Engineer: The target is a SUKH-3 immunity protein from a Propionibacteriales toxin-antitoxin system: MGRFVVTTAAGSVGEPERWLPFLARELGVAEGFVVVDSEADHSYVQARNYGAGVLVMEYRDGSPQRHFQAWDVGLDDVAELFEQWVRGERSFADQHEWHRLTDWDDPPEQQAL

The starting binder is a nanobody: QVQLQESGGGLVQAGGSLRLSCAASGTILSRYTVGWYRQAPGKQREWVAGILSDGATFYADFVKGRFTISRDNAKNTVFLQMNSLKPEDTAVYYCNRESSQAPGSRGPWGKGTQVTVSS

The two are predicted to dock like this:
Amino acid sequence: MGRFVVTTAAGSVGEPERWLPFLARELGVAEGFVVVDSEADHSYVQARNYGAGVLVMEYRDGSPQRHFQAWDVGLDDVAELFEQWVRGERSFADQHEWHRLTDWDDPPEQQAL
Amino acid sequence: QVQLQESGGGLVQAGGSLRLSCAASGTILSRYTVGWYRQAPGKQREWVAGILSDGATFYADFVKGRFTISRDNAKNTVFLQMNSLKPEDTAVYYCNRESSQAPGSRGPWGKGTQVTVSS
Repeated sequence: MGRFVVTTAAGSVGEPERWLPFLARELGVAEGFVVVDSEADHSYVQARNYGAGVLVMEYRDGSPQRHFQAWDVGLDDVAELFEQWVRGERSFADQHEWHRLTDWDDPPEQQAL
Repeated sequence: QVQLQESGGGLVQAGGSLRLSCAASGTILSRYTVGWYRQAPGKQREWVAGILSDGATFYADFVKGRFTISRDNAKNTVFLQMNSLKPEDTAVYYCNRESSQAPGSRGPWGKGTQVTVSS
């Protein structure tokens, strides 16, 4: 059982007992987000509410170059992703249209706003 | 360092079209997700459309079939073609470059470009 750090707009929190109700609250507002970091590697999963009913989910699988987003997803999709993530399961990679992000080709200093 | 400038807004009759531009300097837009957003007076800013580095495009439901986001890499510019405009599309439109390294952060926002659709 891996250790995870859960981060929201309000800061770090404990791992919720049930993901779906927690995500419904945190992603129920515009610009709401949830990140689950693995302390032991370079992996994380996250979701964000862009507003207008649009959620985006994202994961990094051990390397900045294996960093993917899925768009046009619902809250149930996000909950399933997070549930699989904390169980160490990766079936989600076959369940959605994942797009690899390339912004990690730039140094971090150049990526700052 | 990074500068994004919106242009192409104006006054147009309902049913008309406009093409917005987002020109960039200090960054290579094709490496990032770029989004268009809009804000009407008294309303919160809302996402309209996005284009990913791989060219995939996504749209808010309220604009599907009417708006098209695109990119010209040689000009380092992202566009929003807006067709079949409605009075409820009236807003200031902004573009924004996303960074996956700062997923909860957006801004600063530029001045945007005003779109006004008369009935």

How does it sit?

Analyst: All structures and outcomes here are computed predictions, with no binding measurements behind them. Numbering is sequential along each chain, not by an antibody scheme.

The binder's CDR1 meets the target's acidic Asp103 and Asp106, while CDR2 covers target Trp71 and His99. CDR3 stretches from target Trp104 to Glu31 and Tyr50, and the binder's framework Trp47 rests against target Tyr50 and Trp71.

Engineer: What do p.Tyr32Gln in CDR1 and p.Ser53Thr in CDR2 do?

Analyst: Binder Tyr32 lies against target Asp103 and hydrogen-bonds to Asp106; binder Ser53 bonds to target Thr102. The pair is predicted to destabilize the complex. The new residues bond to target Asp105 and the Arg100 backbone, respectively. The pose shifts, and binder Arg31 loses its backbone bonds and salt bridge, a likely cost.

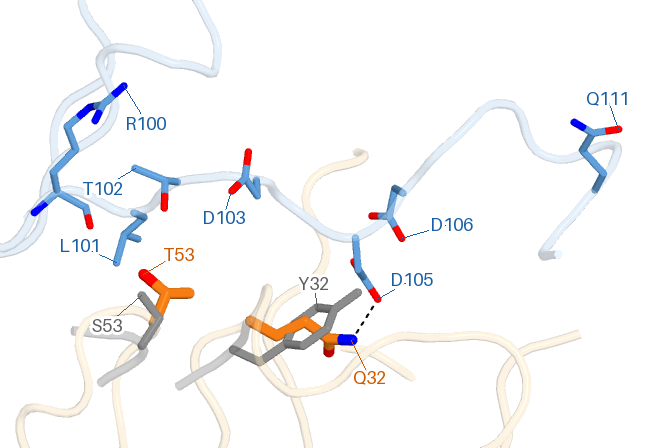
Edits p.Tyr32Gln and p.Ser53Thr near target Thr102 and Asp106, with old side chains gray, new ones orange and target residues blue. Here and below, any dashes link polar atoms that lie close in one sampled model; the text goes by what most predictions agree on, which may be fewer bonds.

Engineer: And p.Ser53Gly with p.Arg106Phe in CDR3?

Analyst: The serine bonds to target Thr102. The arginine pairs with target Glu31 and touches Tyr50, close to the like-charged Arg48. This variant is far less likely to bind, by the model. No reliable pose emerges, so contacts cannot explain why.

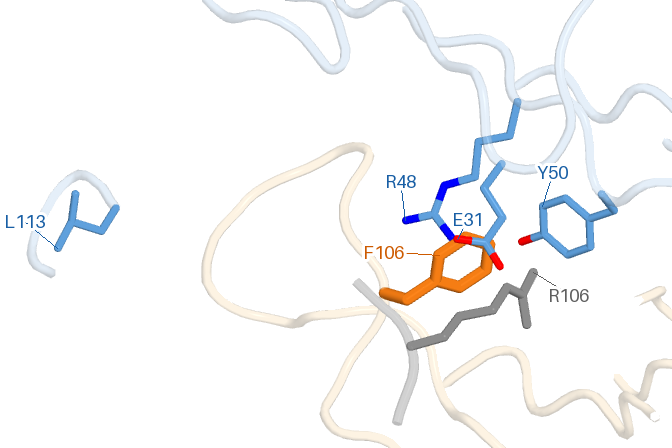
Edit p.Arg106Phe beside target Glu31, Arg48 and Tyr50.

Engineer: What about p.Phe58His alone?

Analyst: This CDR2 phenylalanine rests on target Trp71, Asp72 and His99. The edit is predicted to destabilize the complex. Histidine keeps target Trp71 and bonds to Asp72 but loses His99, so the polar bond may not repay the lost packing.

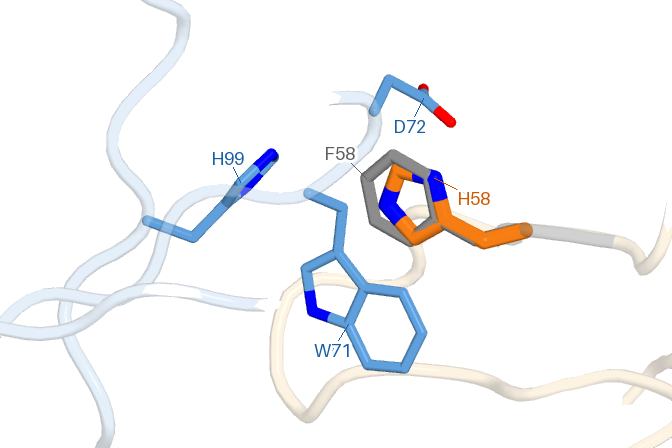
Edit p.Phe58His beside target Trp71, Asp72 and His99.

Engineer: How about p.Phe58Arg with p.Pro103Leu?

Analyst: The phenylalanine covers that same patch, and the CDR3 proline touches target Gln46. By the model, binding is less likely. Arginine forms salt bridges with target Asp72 and Glu97, and leucine meets target Val35, Gln46 and Arg48. However, the pose moves and CDR1 loses hydrogen bonds, which may outweigh those gains.

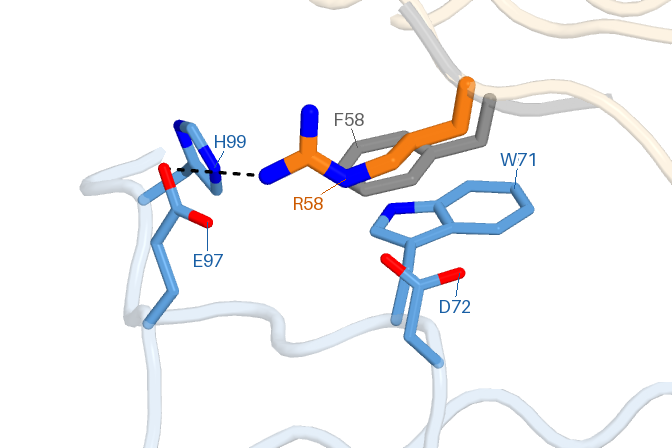
Edit p.Phe58Arg among target Trp71, Asp72 and Glu97.

Engineer: And p.Phe58Val with p.Arg97Lys?

Analyst: The ring sits on the target's Trp71 patch, while the CDR3 arginine grazes target Leu113. Together the edits are predicted to destabilize the complex greatly. The placement is uncertain, and neither edit can be singled out.

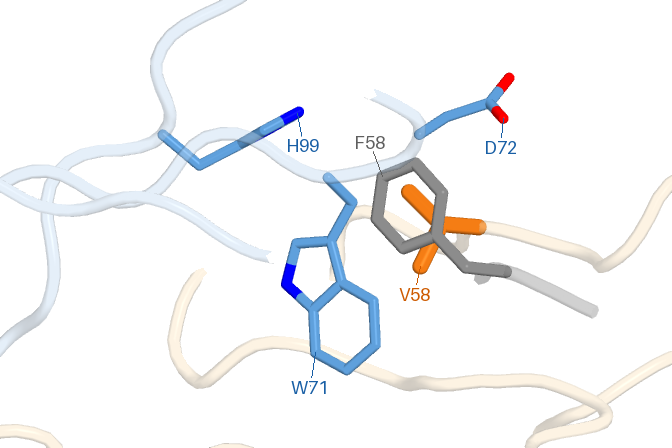
Edit p.Phe58Val near target Trp71 and His99.

Engineer: What happens with p.Thr33Ala and p.Gln101Lys?

Analyst: The CDR1 threonine brushes target Gln69, Trp71 and Leu101. The CDR3 glutamine lies on target Trp104 and bonds to Gln111. Binding becomes much less likely, by the model, with no dependable structure to interpret.

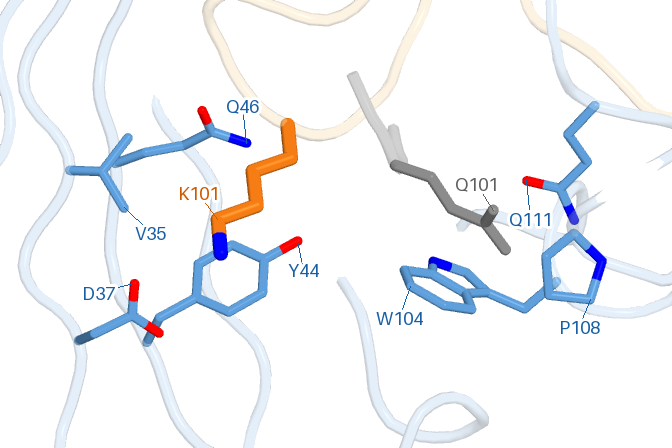
Edit p.Gln101Lys, overlaid on the earlier pose, near target Trp104 and Gln111.

Engineer: What of p.Tyr32Arg with p.Phe58Tyr?

Analyst: The original rings meet target Asp103 and Asp106, and the target's Trp71 patch, respectively. These edits are predicted to destabilize the complex severely. Arginine might seem suited to acidic neighbours, but no trustworthy pose supports that pairing.

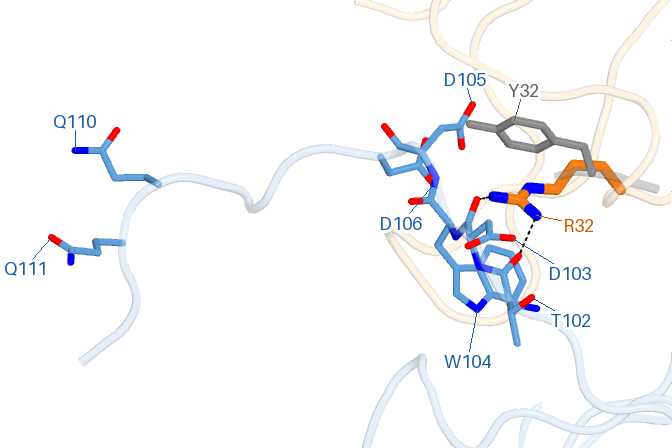
Edit p.Tyr32Arg near target Asp103, Asp105 and Asp106.

Engineer: And p.Gln101Val with p.Ser105Gly, both in CDR3?

Analyst: The glutamine contacts target Trp104 and Gln111; the serine skims target Arg48. The model makes this variant far less likely to bind and cannot place it reliably. Lost hydrogen bonding or a looser loop could contribute.

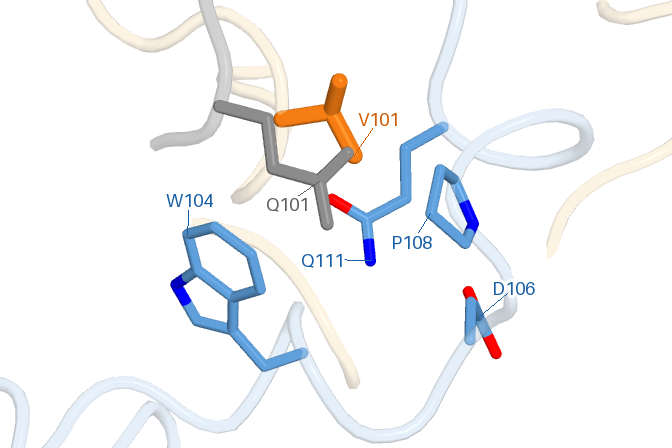
Edit p.Gln101Val, overlaid on the earlier pose, near target Trp104 and Gln111.

Engineer: What if p.Phe58His and p.Arg106Phe come together?

Analyst: The old phenylalanine covers the target's Trp71 patch, and the arginine sits among target Glu31, Arg48 and Tyr50. The combination is predicted to stabilize the complex and replaces the start as the running best.

Histidine keeps target Trp71, while the new ring lies against target Glu31, Arg48 and Tyr50. Binder Arg45 now pairs with target Glu31, binder Thr33 bonds to target Gln69, and binder Trp47 gains a backbone bond to target Tyr50. Relieving charge repulsion may help, but both edits appeared in poorer variants, so context seems to matter.

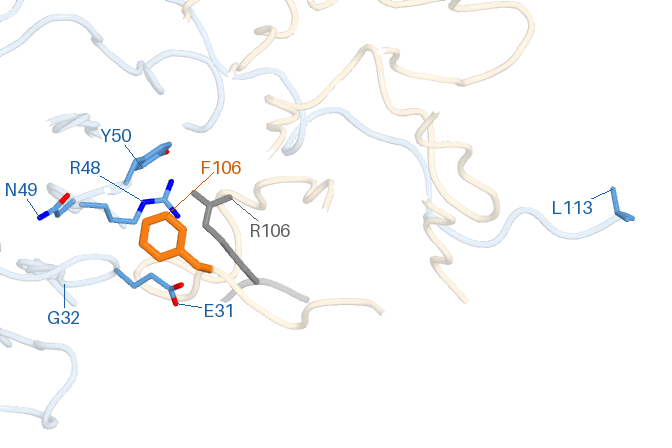
Edit p.Arg106Phe among target Glu31, Arg48 and Tyr50.

Engineer: From there, what about p.Thr27Arg with p.Ser99Tyr?

Analyst: The CDR1 threonine and CDR3 serine only graze target Glu109 and Asp103, respectively. The pair is predicted to destabilize the complex sharply. Added bulk might be responsible, though there is no settled pose to check.

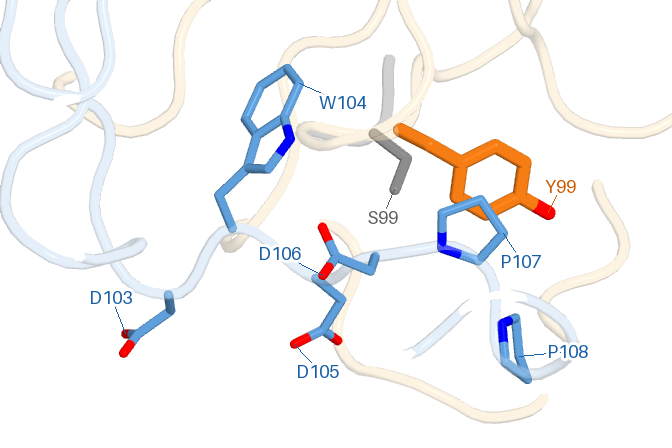
Edit p.Ser99Tyr near target Asp103 and Trp104.

Engineer: And p.Ser105Ala?

Analyst: The serine's backbone now bonds to target Arg48. With alanine, the design is much less likely to bind, by the model. That bond survives, leaving the result unexplained by contacts.

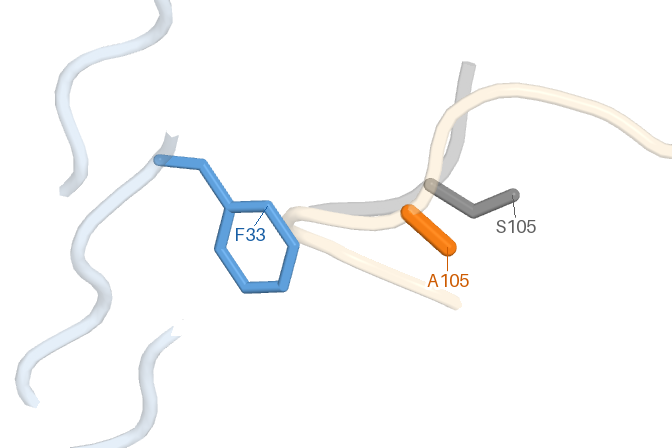
Edit p.Ser105Ala beside target Phe33.

Engineer: How does p.Ser99Asn fare?

Analyst: The serine lightly touches target Asp103. Asparagine is predicted to stabilize the complex and joins the running best. Its own contact stays marginal, but binder Ser100 gains a hydrogen bond to target Glu58, suggesting an indirect effect through loop shape.

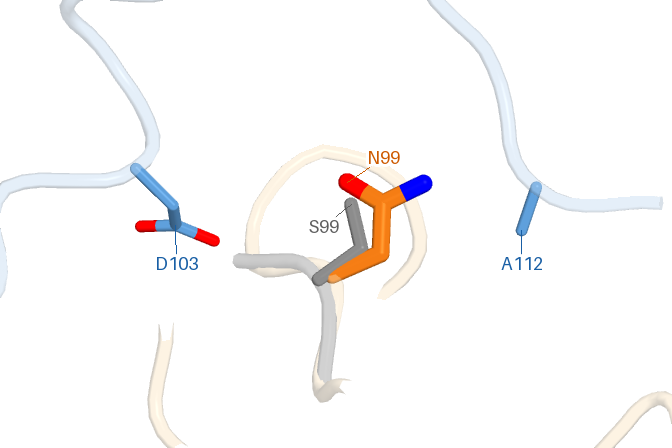
Edit p.Ser99Asn near target Asp103 and Ala112.

Engineer: What about p.Tyr32Thr with p.Phe106Ile?

Analyst: The tyrosine meets target Asp103 and Asp106; the phenylalanine spans target Glu31, Arg48 and Tyr50. By the model, this variant is far less likely to bind. Threonine bonds to target Asp103, isoleucine retains only target Tyr50, and binder Arg31 loses its salt bridge. The smaller side chains probably cover too little surface.

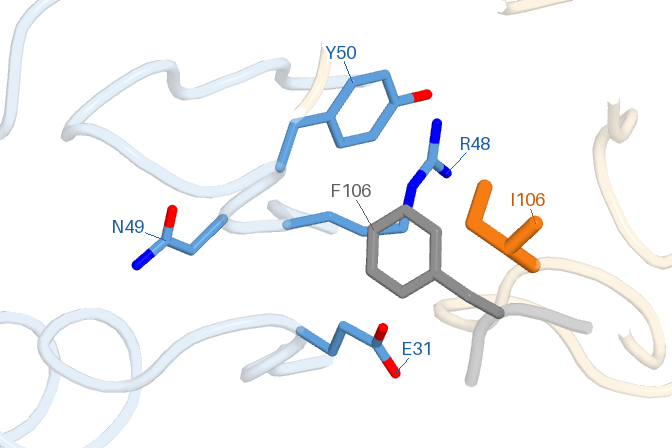
Edit p.Phe106Ile beside target Glu31, Arg48 and Tyr50.

Engineer: And p.Asn99Phe?

Analyst: The asparagine just reaches target Asp103. Replacing it is predicted to destabilize the complex greatly. Phenylalanine merely brushes target Trp104, while binder Tyr32 and Ser100 lose their bonds to target Asp106 and Glu58. The ring may disturb the surrounding loops.

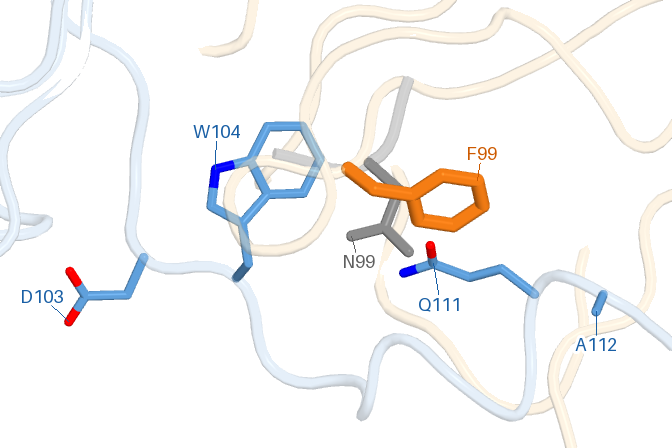
Edit p.Asn99Phe near target Asp103 and Trp104.

Engineer: What do p.Thr57Ile and p.Ser105Ala do together?

Analyst: The CDR2 threonine has no consistent target contact, and the serine skims target Phe33 and Arg48. This variant is more likely to bind, by the model, and becomes the running best. Neither position gains contacts, but the binder's framework Glu46 meets target Gly51 and Ala52, and binder Phe106 adds target Asn49. Since alanine fared badly before, binder Ile57 or Asn99 may change its effect.

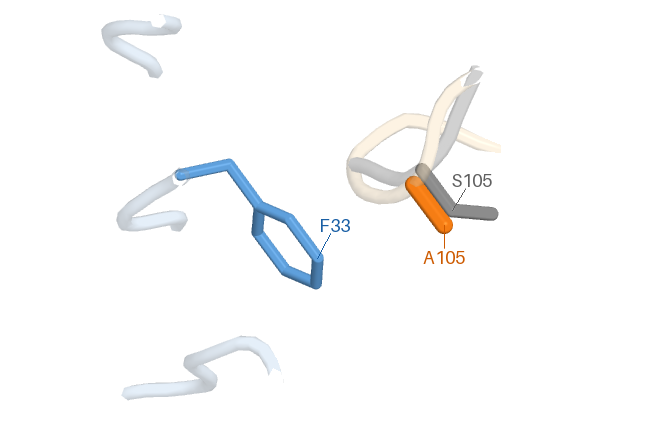
Edit p.Ser105Ala next to target Phe33.

Engineer: How about p.Thr33Ala with p.Asn99Phe?

Analyst: The threonine bonds to target Gln69, and the asparagine grazes target Asp103. The edits are predicted to destabilize the complex severely, leaving no credible pose. Losing a hydroxyl and adding bulk could both matter.

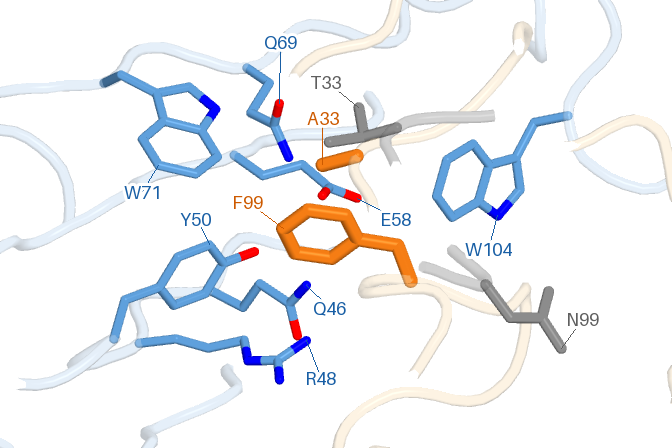
Edits p.Asn99Phe and p.Thr33Ala near target Gln69, Trp71 and Trp104.

Engineer: And p.Gly104Tyr with p.Ala105Gly?

Analyst: The CDR3 glycine's backbone bonds to target Gln46 and Arg48; the alanine brushes target Phe33 and Arg48. Binding is far less likely, by the model. Tyrosine reaches target Phe33 and Val35 and bonds to Asp37, while the new glycine bonds to target Arg48. Binder position 104 loses its backbone bonds, which may need glycine's flexibility.

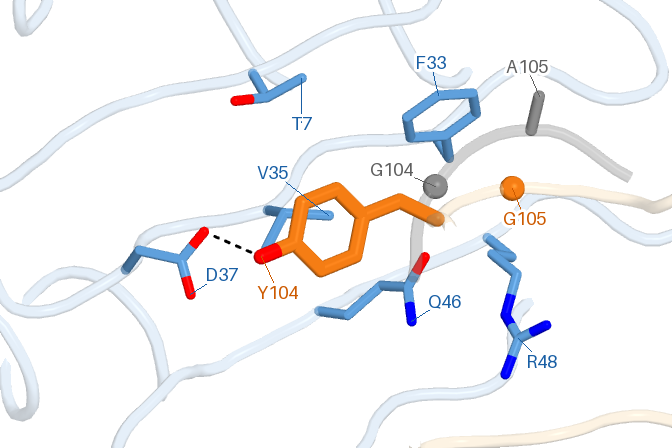
Edits p.Gly104Tyr and p.Ala105Gly near target Phe33, Asp37 and Arg48.

Engineer: What about p.Leu52Thr with p.Phe106Ile?

Analyst: The CDR2 leucine rests on target Trp71 and His99; the phenylalanine covers target Glu31 and Arg48 through Tyr50. This pair is predicted to destabilize the complex greatly. Reduced packing is plausible, but the pose is too uncertain to tell.

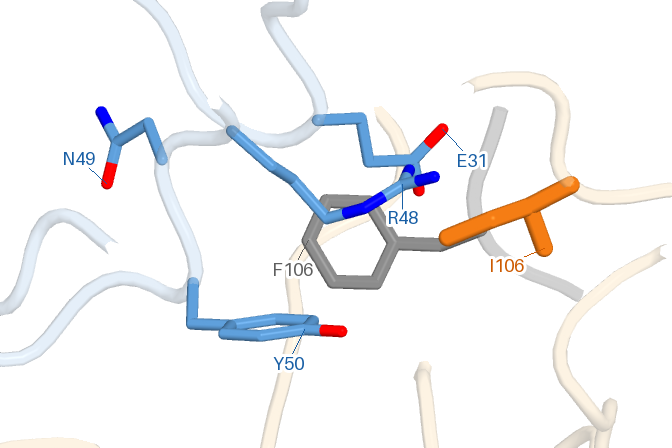
Edit p.Phe106Ile near target Arg48, Asn49 and Tyr50.

Engineer: Which design is best overall?

Analyst: The one carrying p.Thr57Ile, p.Phe58His, p.Ser99Asn, p.Ser105Ala and p.Arg106Phe: QVQLQESGGGLVQAGGSLRLSCAASGTILSRYTVGWYRQAPGKQREWVAGILSDGAIHYADFVKGRFTISRDNAKNTVFLQMNSLKPEDTAVYYCNRENSQAPGAFGPWGKGTQVTVSS

By the model, it is far more likely to bind than the start, and its interface is confidently predicted.

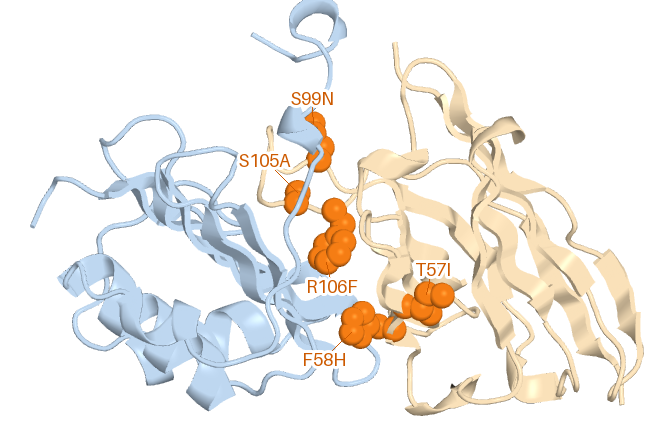
The whole final complex, with the target pale blue, the binder pale orange and changed side chains as orange spheres.

Engineer: So what does this target want from a binder?

Analyst: The predictions favor aromatic and nonpolar packing around target Tyr50 and Trp71, supplied by binder Trp47, Leu52 and Phe106. Binder His58 is favored alongside Phe106, and Ala105 alongside Ile57 and Asn99, though neither helps alone.

They also favor keeping the polar anchors: binder Arg31 and Tyr32 against target Asp103 and Asp106, and the hydroxyls of binder Thr33 and Ser53 against target Gln69 and Thr102. In the binder's CDR3, they favor compact, polar Asn99 and Ser100, glutamine at 101 and a backbone-bonding glycine at 104.

They disfavor large rings at binder positions 99 and 104, and new contacts gained at CDR1's expense. Variants replacing binder Tyr32 or putting isoleucine at 106 also fare poorly, although those results, like the one at 104, come only from paired edits.